Target, a VapC family toxin from an Azospirillum type II toxin-antitoxin system: MKRLTSSIVADVSLVVKWVVAEEDSDKAKVVGLGRTLLAPDLLLVECANILWRHQRRGEIGQDTAMAALTVLQAGPFTWTRDSELVGDACRLSTELNHPVYDCLYLALARQTGVPVVTADLRFAGIVQRFPAFSGSVLALNALE

Starting minibinder, 71 residues: SVDFLIYRFLGSVDLPEAEELQRLIASGKITDKEIEERLKRIAASGDEQAIVLLALRQADMRDKERARQDQ

Predicted starting complex, target first:
């Protein structure tokens, strides 16, 4: 049974579950409750894109998607500028052979000591193969 | 569901009325209409977070109403 810290780095796969009903939304809510939320600025852009896809499929209205983004922007996230992370993220992307976007979250986790919680099993699985980074990215479905 | 965002982020509104609403939502006994009425009063105080949360809730309610009408 894995124990979470009082802070988490929240990625888009977790946060989108708070806005639209998806698999493991109940777990995502539990993880987000009562914890300090950290994220790179990239999170907002990724949320916008995913909510836009849901909007195109008729699953959420445009006004609701816009209001949700406004709430997230104004919410109690501790934001880190992507420019403060990108150098580290590029080095991690090369080392893991993994896209730089996910590595921004990993870079933030390493700079802060706060783990990423993600529903992206491929991302979590890749990071866990590297002992230096084990524990930095936790899969949502592996939490209790 | 946007209800979690409303609940979670209502905690950043530093007003007794927001704290009470948060407790009522957690109890599960408050109706959607009561949530809207209370959130409107908190937003009327000028709190920027409450104003944005109200806008989100109202947009979600319109989405739900459209979905019922399309059945």
């Amino acid at each position: 049974m894995k124990r979470l810290t009082s802070s988490i780095v929240a990625d888009v796969s977790l946060v989108v579950k708070w806005v639209v009903a998806e698999e493991d939304s109940d777990k995502a809510k539990v993880v987000g409750l009562g914890r300090t939320l950290l994220a790179p600025d990239l999170l907002l852009v990724e949320c916008a894109n995913i909510l836009w896809r849901h909007q195109r499929r008729g699953e959420i209205g445009q006004d609701t998607a816009m209001a949700a983004l406004t709430v997230l922007q104004a919410g109690p996230f501790t934001w880190t500028r992507d420019s403060e992370l990108v150098g580290d993220a590029c080095r991690l992307s090369t080392e893991l052979n993994h896209p730089v976007y996910d590595c921004l979250y990993l870079a933030l986790a390493r700079q802060t000591g706060v783990p990423v919680v993600t529903a992206d099993l491929r991302f979590a699985g890749i990071v866990q193969r590297f002992p230096a980074f084990s524990g930095s990215v936790l899969a949502l479905n592996a939490l209790e | 569901s946007v209800d979690f965002l409303i609940y979670r982020f209502l905690g950043s509104v530093d007003l007794p009325e927001a704290e009470e609403l948060q407790r009522l939502i957690a109890s599960g006994k408050i109706t959607d209409k009561e949530i809207e009425e209370r959130l409107k009063r908190i937003a009327a105080s000028g709190d920027e977070q409450a104003i944005v949360l109200l806008a989100l809730r109202q947009a979600d309610m319109r989405d739900k109403e459209r979905a019922r009408q399309d059945q």

The site was largely helical, with target W18, V19, K29 and L33 facing binder helix 1 and the target stretch from D63 to A74 facing binder helix 4. All structures and outcomes here were computed, and none was checked by experiment.

## Variant 1: L56→R + D63→S

Binder L56 sat against target A67, A68 and V71, while binder D63 hydrogen-bonded to target G61 and T64. For predicted binding, the pair was very harmful. No reliable complex emerged. A charge on that nonpolar patch and disturbed hydrogen bonds were both plausible causes.

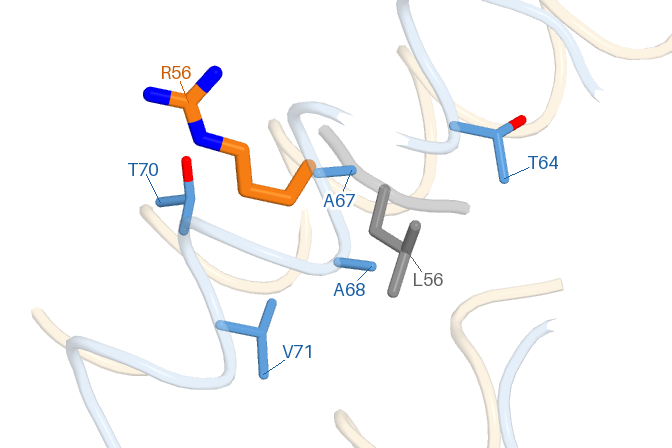
L56→R near target A67, A68 and V71, with the old side chain gray, the new one orange and target residues blue. In every panel, a dashed line is a polar contact in that particular model; a bond that most other predictions lack is treated as absent in the text.

## Variant 2: L5→E

Binder L5 rested on target W18. With glutamate there, the design ranked far below the parent sequence as a predicted binder. It found no convincing placement, probably because burying a carboxylate among hydrophobic groups is costly.

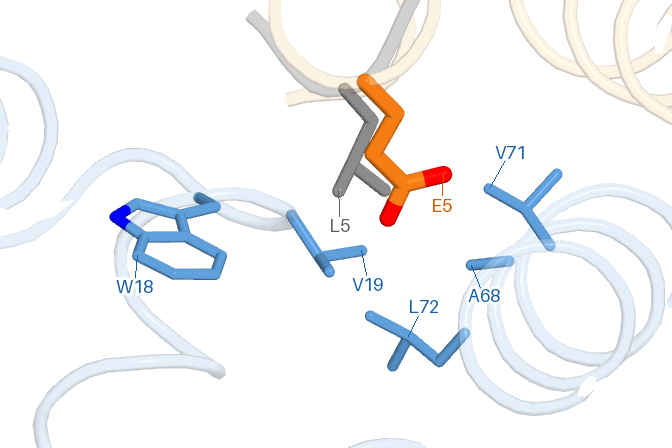
L5→E laid onto the earlier pose, near target W18, V19 and V71.

## Variant 3: L53→F + L56→T

Both leucines touched target V71, and binder L56 also reached target A67 and A68. Affinity was expected to decrease. Binder F53 kept target V71, but T56 lost target A68, and binder V52 lost its packing too. Poorer coverage of the helix may explain the drop, though neither mutation was isolated.

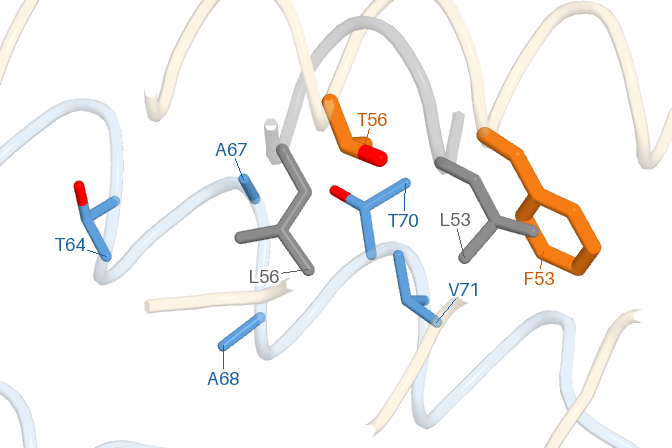
L53→F + L56→T beside target A67, A68 and V71.

## Variant 4: F9→M

Binder F9 lay across target V71, L72, G75 and P76. Predicted affinity, relative to the parent sequence, was maintained. Methionine gave up target L72, which binder L5 picked up, suggesting that a flexible nonpolar chain could stand in for the ring. The mutation was not kept.

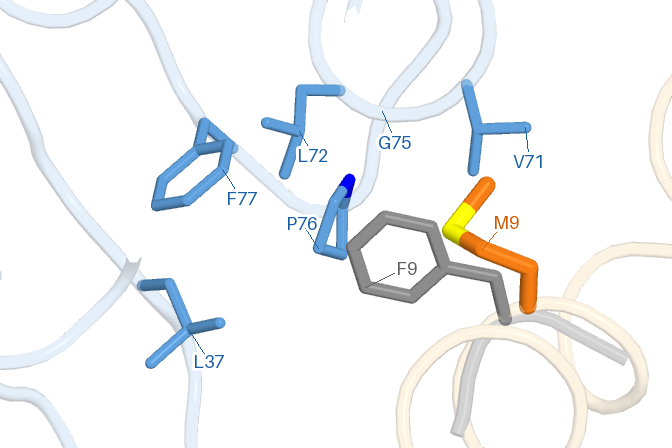
F9→M among target V71, L72, G75 and P76.

## Variant 5: F4→M + L53→W

Binder F4 contacted target W18, K29 and G32, and binder L53 contacted target V71. The combination was harmful to modelled binding. Binder M4 retained only target K29, while the bulky W53 gained no new partner. Losing the aromatic contact with target W18 was one possible cause.

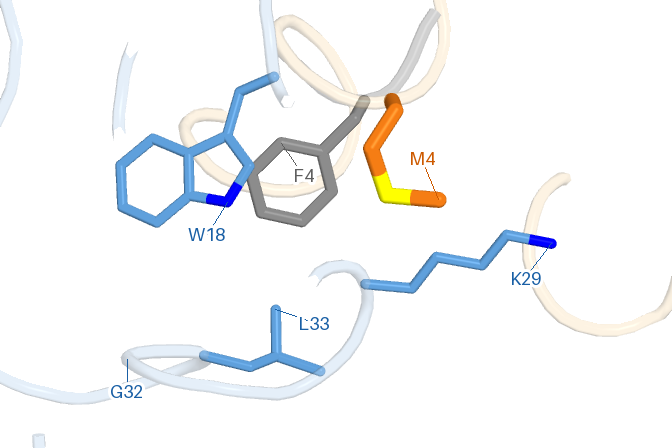
F4→M near target W18, K29 and G32.

## Variant 6: D60→S

Binder D60 hydrogen-bonded to target T64 through its backbone. With serine, the design was predicted to rank alongside the parent sequence, which was retained. The bond survived, as one would expect when it does not involve the side chain.

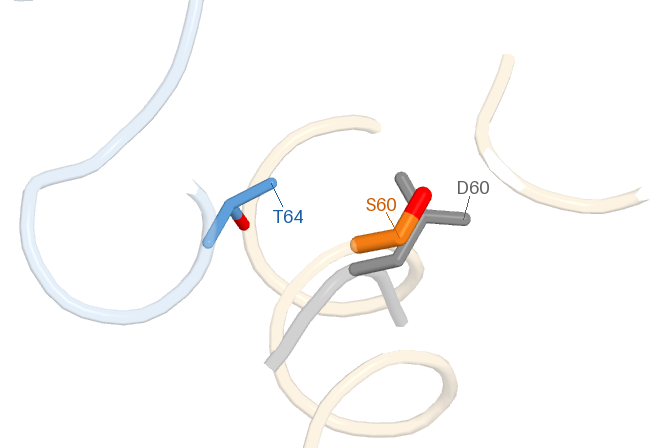
D60→S next to target T64.

## Variant 7: A44→E + V52→K

Binder A44, in helix 3, had no lasting target contact, while binder V52 leaned on target T70 and V71. Affinity was predicted to increase, and this became the parent sequence. Binder E44 stayed off the interface, and K52 lay against target T70 and A74. Lysine can pack with its carbon chain while leaving its charge in water, which may suit this spot, but a contribution from E44 could not be excluded.

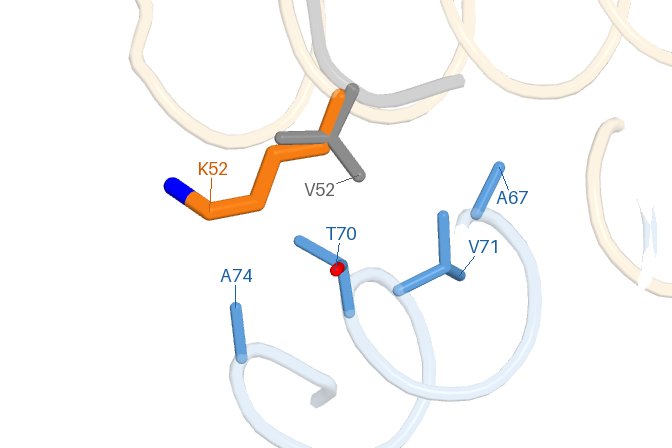
V52→K beside target T70, V71 and A74.

## Variant 8: L56→G + R66→E

Binder L56 covered target A67, A68 and V71, and binder R66 formed a salt bridge with target D63. Computed affinity fell below that of the parent sequence. Glycine only grazed the patch, the salt bridge vanished, and binder A59 and D60 lost their backbone bonds to target T64. Either mutation could have been responsible.

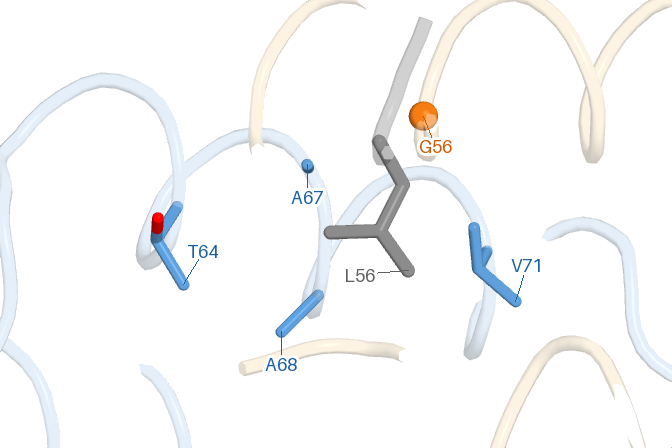
L56→G facing target A67, A68 and V71.

## Variant 9: D3→R + Q49→M

Binder D3 had no steady partner, and binder Q49 merely brushed target V71, A74 and G75. For predicted binding, the pair was beneficial, and both were carried forward. Binder M49 settled onto target A74, while R3 made no lasting contact. A nonpolar chain probably suited that alanine, although the charge reversal may have helped indirectly.

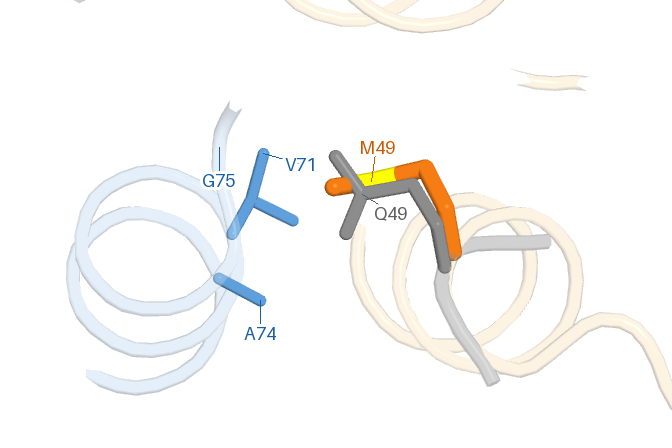
Q49→M near target V71, A74 and G75.

## Variant 10: S1→V + L5→M

Binder S1 made backbone hydrogen bonds with target W18 and V19, and binder L5 now sat on target A68 and V71. The variant ranked below the parent sequence in predicted binding. Binder V1 traded those bonds for packing on target V20, while M5 added target V19 and L72. The extra packing may not have repaid the lost backbone pairing.

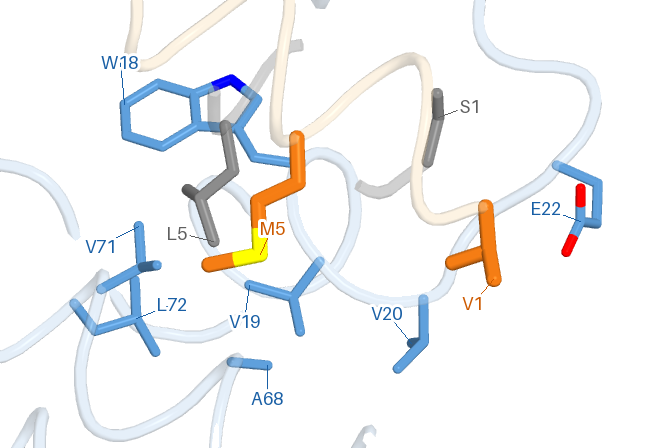
S1→V + L5→M near target W18, V19, V20, A68 and V71.

## Variant 11: D63→I

Binder D63 hydrogen-bonded to target D63 and T64 and touched target G61, despite the like charges of the two aspartates. With isoleucine, affinity was expected to fall sharply. The new side chain touched only target G61, and binder R66 lost its salt bridge. The hydrogen bonds apparently outweighed any repulsion, perhaps because aspartate capped the start of the target helix.

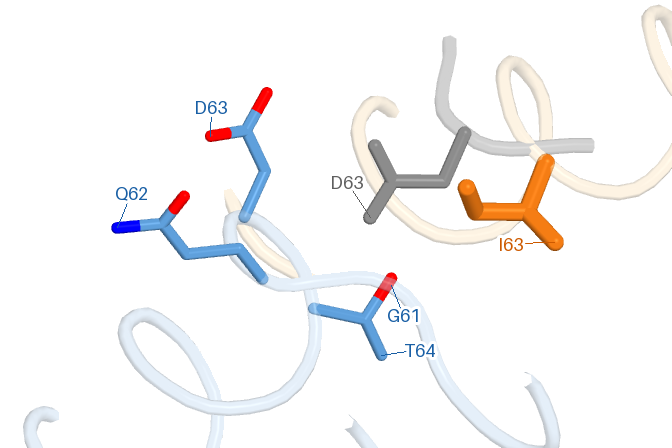
D63→I beside target G61, D63 and T64.

## Variant 12: F9→M + L56→N

Binder F9 spanned target V71, L72, G75 and P76, and binder L56 lay on target A67, A68 and V71. Against the parent sequence, modelled affinity decreased. Binder M9 touched target W18, V71 and P76. Binder N56 hydrogen-bonded to the backbone of target T64 but left target A68 and V71, probably a poor trade on so nonpolar a surface.

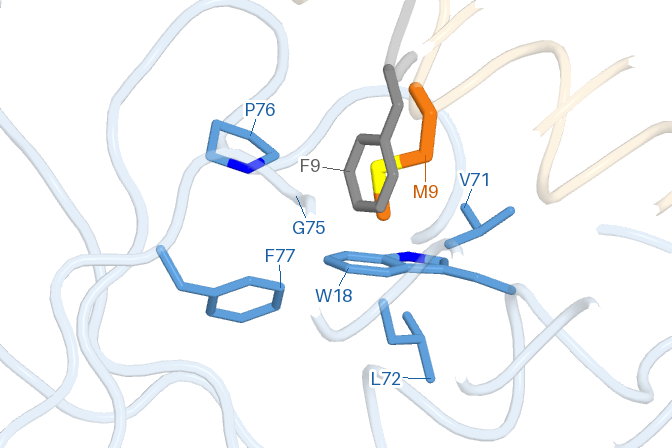
F9→M among target W18, V71 and P76.

## Variant 13: S1→Y + D60→Q

Binder S1 paired with the backbone of target W18 and V19, and the backbone of binder D60 bonded to target T64. The mutations were harmful to predicted binding. Both replacements made only glancing contact, and those bonds disappeared. As in variant 10, a larger first residue may have disturbed the pairing, though again it was not changed alone.

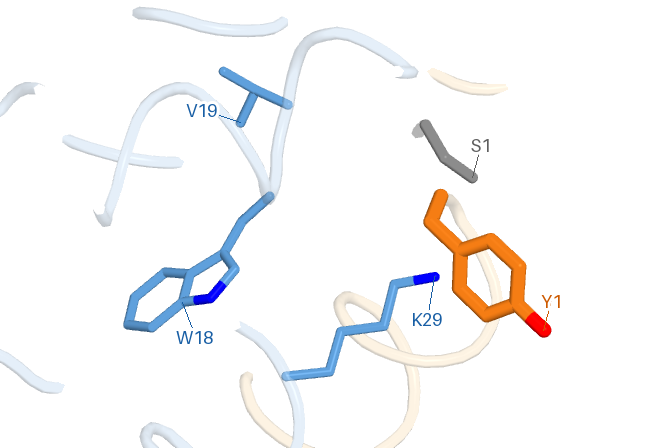
S1→Y near target W18, V19 and K29.

## Variant 14: F4→W + A55→S

Binder F4 nestled against target W18, K29 and L33, while binder A55 scarcely reached target A67. The variant was predicted to rank level with the parent sequence and was not adopted. Binder W4 kept those partners and added target G32, and S55 remained peripheral. There seemed to be room for a larger ring, but no evident reward.

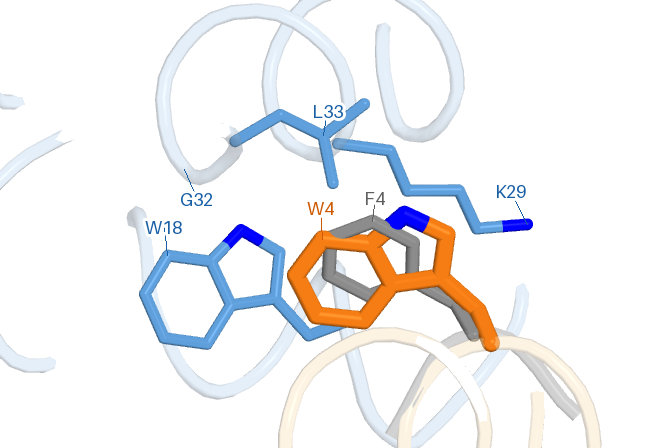
F4→W against target W18, K29, G32 and L33.

## Variant 15: L56→E

Binder L56 shielded target A67, A68 and V71. With glutamate in its place, expected affinity dropped steeply. No trustworthy binding mode was found. This lone mutation suggested that the patch could not accommodate a charge, since its side chains offer no polar partner.

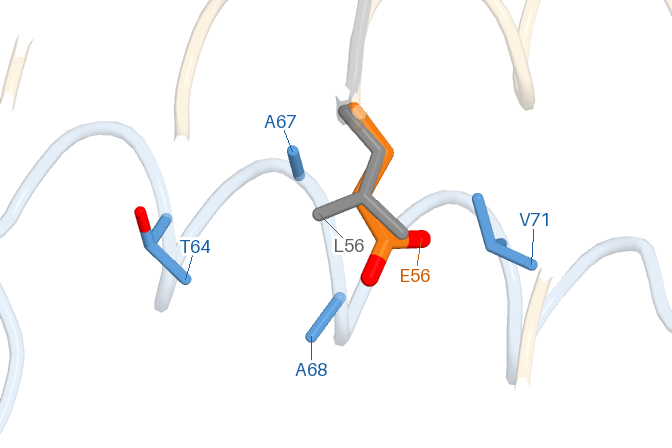
L56→E near target A67, A68 and V71.

## Variant 16: L5→H + L56→F

Both leucines met target A68 and V71, with binder L56 also on target A67. Predicted affinity fell far below that of the parent sequence. Yet binder H5 added target V19, L72 and a backbone bond to target W18, and F56 added target T64. These contacts did not explain the loss, though two rigid rings may have fitted poorly where leucines had sat.

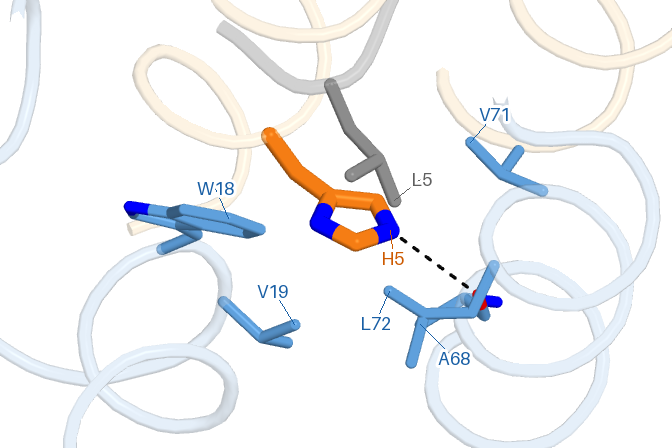
L5→H among target W18, V19, A68, V71 and L72.

## Variant 17: F9→M

Binder F9 still covered target V71, L72, G75 and P76, in a parent sequence that had gained four mutations since variant 4. For modelled binding, methionine was beneficial, and it was carried forward. Binder M9 held only target V71 and P76, but binder S1, F4 and R8 gained target A21, A28 and W18, respectively. The slimmer chain may have let helix 1 reseat in this background. The result also pointed to L56→N as the liability in variant 12.

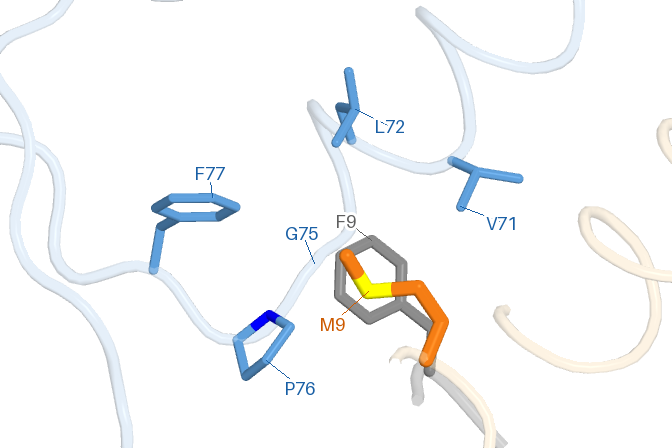
F9→M beside target V71, L72, G75 and P76.

## Variant 18: D63→Y

Binder D63 touched target G61 and hydrogen-bonded to target T64. With tyrosine, the design ranked below the parent sequence as a predicted binder. The ring lay on target I60 and G61, and its hydroxyl probably supplied the new bond to the backbone of target G58. As with isoleucine, losing the bonds to target T64 was the likely cost.

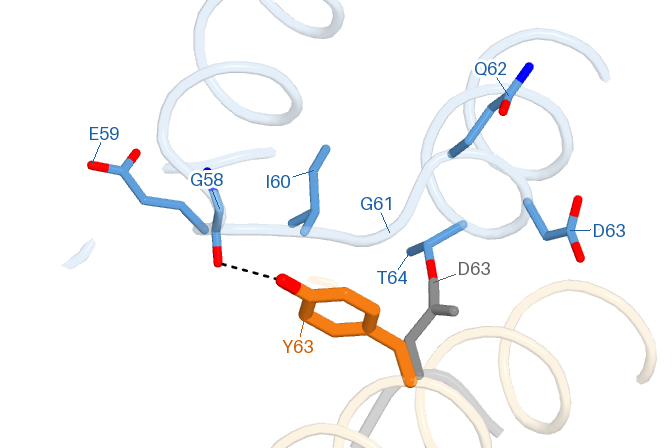
D63→Y near target G58, I60, G61 and T64.

## Variant 19: Y7→L + K52→I

Binder Y7 rested on target L33, and binder K52 on target T70 and A74. Affinity was predicted to decrease. Binder L7 hardly reached target L33, and I52 exchanged target A74 for V71, recalling the original valine. Shorter reach at either position could have been to blame.

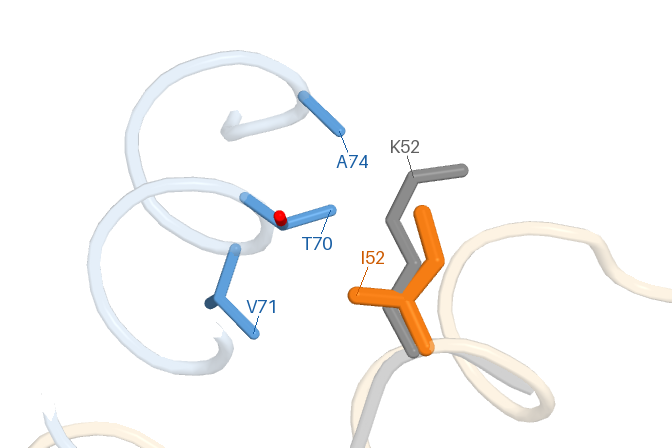
K52→I beside target T70, V71 and A74.

## The resulting design

The best design was variant 17, carrying D3→R + F9→M + A44→E + Q49→M + V52→K. It had a confidently modelled interface and ranked far above the start in predicted binding.

Final sequence: SVRFLIYRMLGSVDLPEAEELQRLIASGKITDKEIEERLKRIAESGDEMAIKLLALRQADMRDKERARQDQ

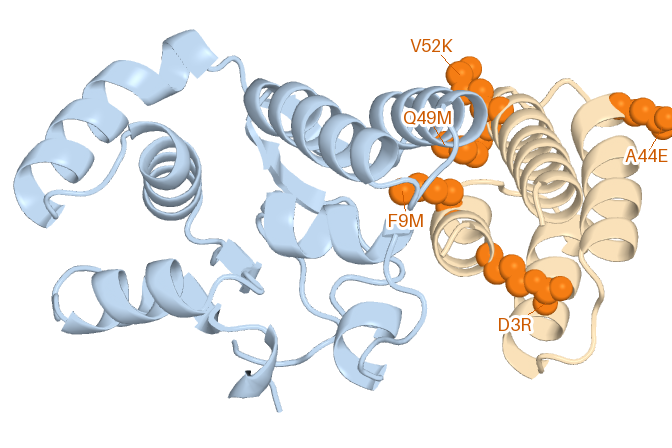
The final complex, with the target pale blue, the binder pale orange and side chains that differ from the start as orange spheres.

## What this target wants

The predictions favored a hydrophobic center, with leucines at binder positions 5 and 56 covering target A67, A68 and V71, and binder L53 alongside. Glutamate at either 5 or 56 was very damaging, and every variant replacing either leucine lost ground, although most carried a second mutation.

Around that center, they favored aromatics at binder 4 and 7 against target W18 and L33, and long, flexible chains: binder M9 on target V71 and P76, M49 on target A74, and K52 on target T70 and A74. Of those gains, only M9 was isolated, and it depended on the background.

At the ends of the site, they favored a small serine at binder 1 for backbone pairing and aspartate at binder 63 for hydrogen bonds to target T64, while binder 60 tolerated serine. Charges in the center and bulky replacements for binder S1 or D63 were best avoided, even when they brought new contacts.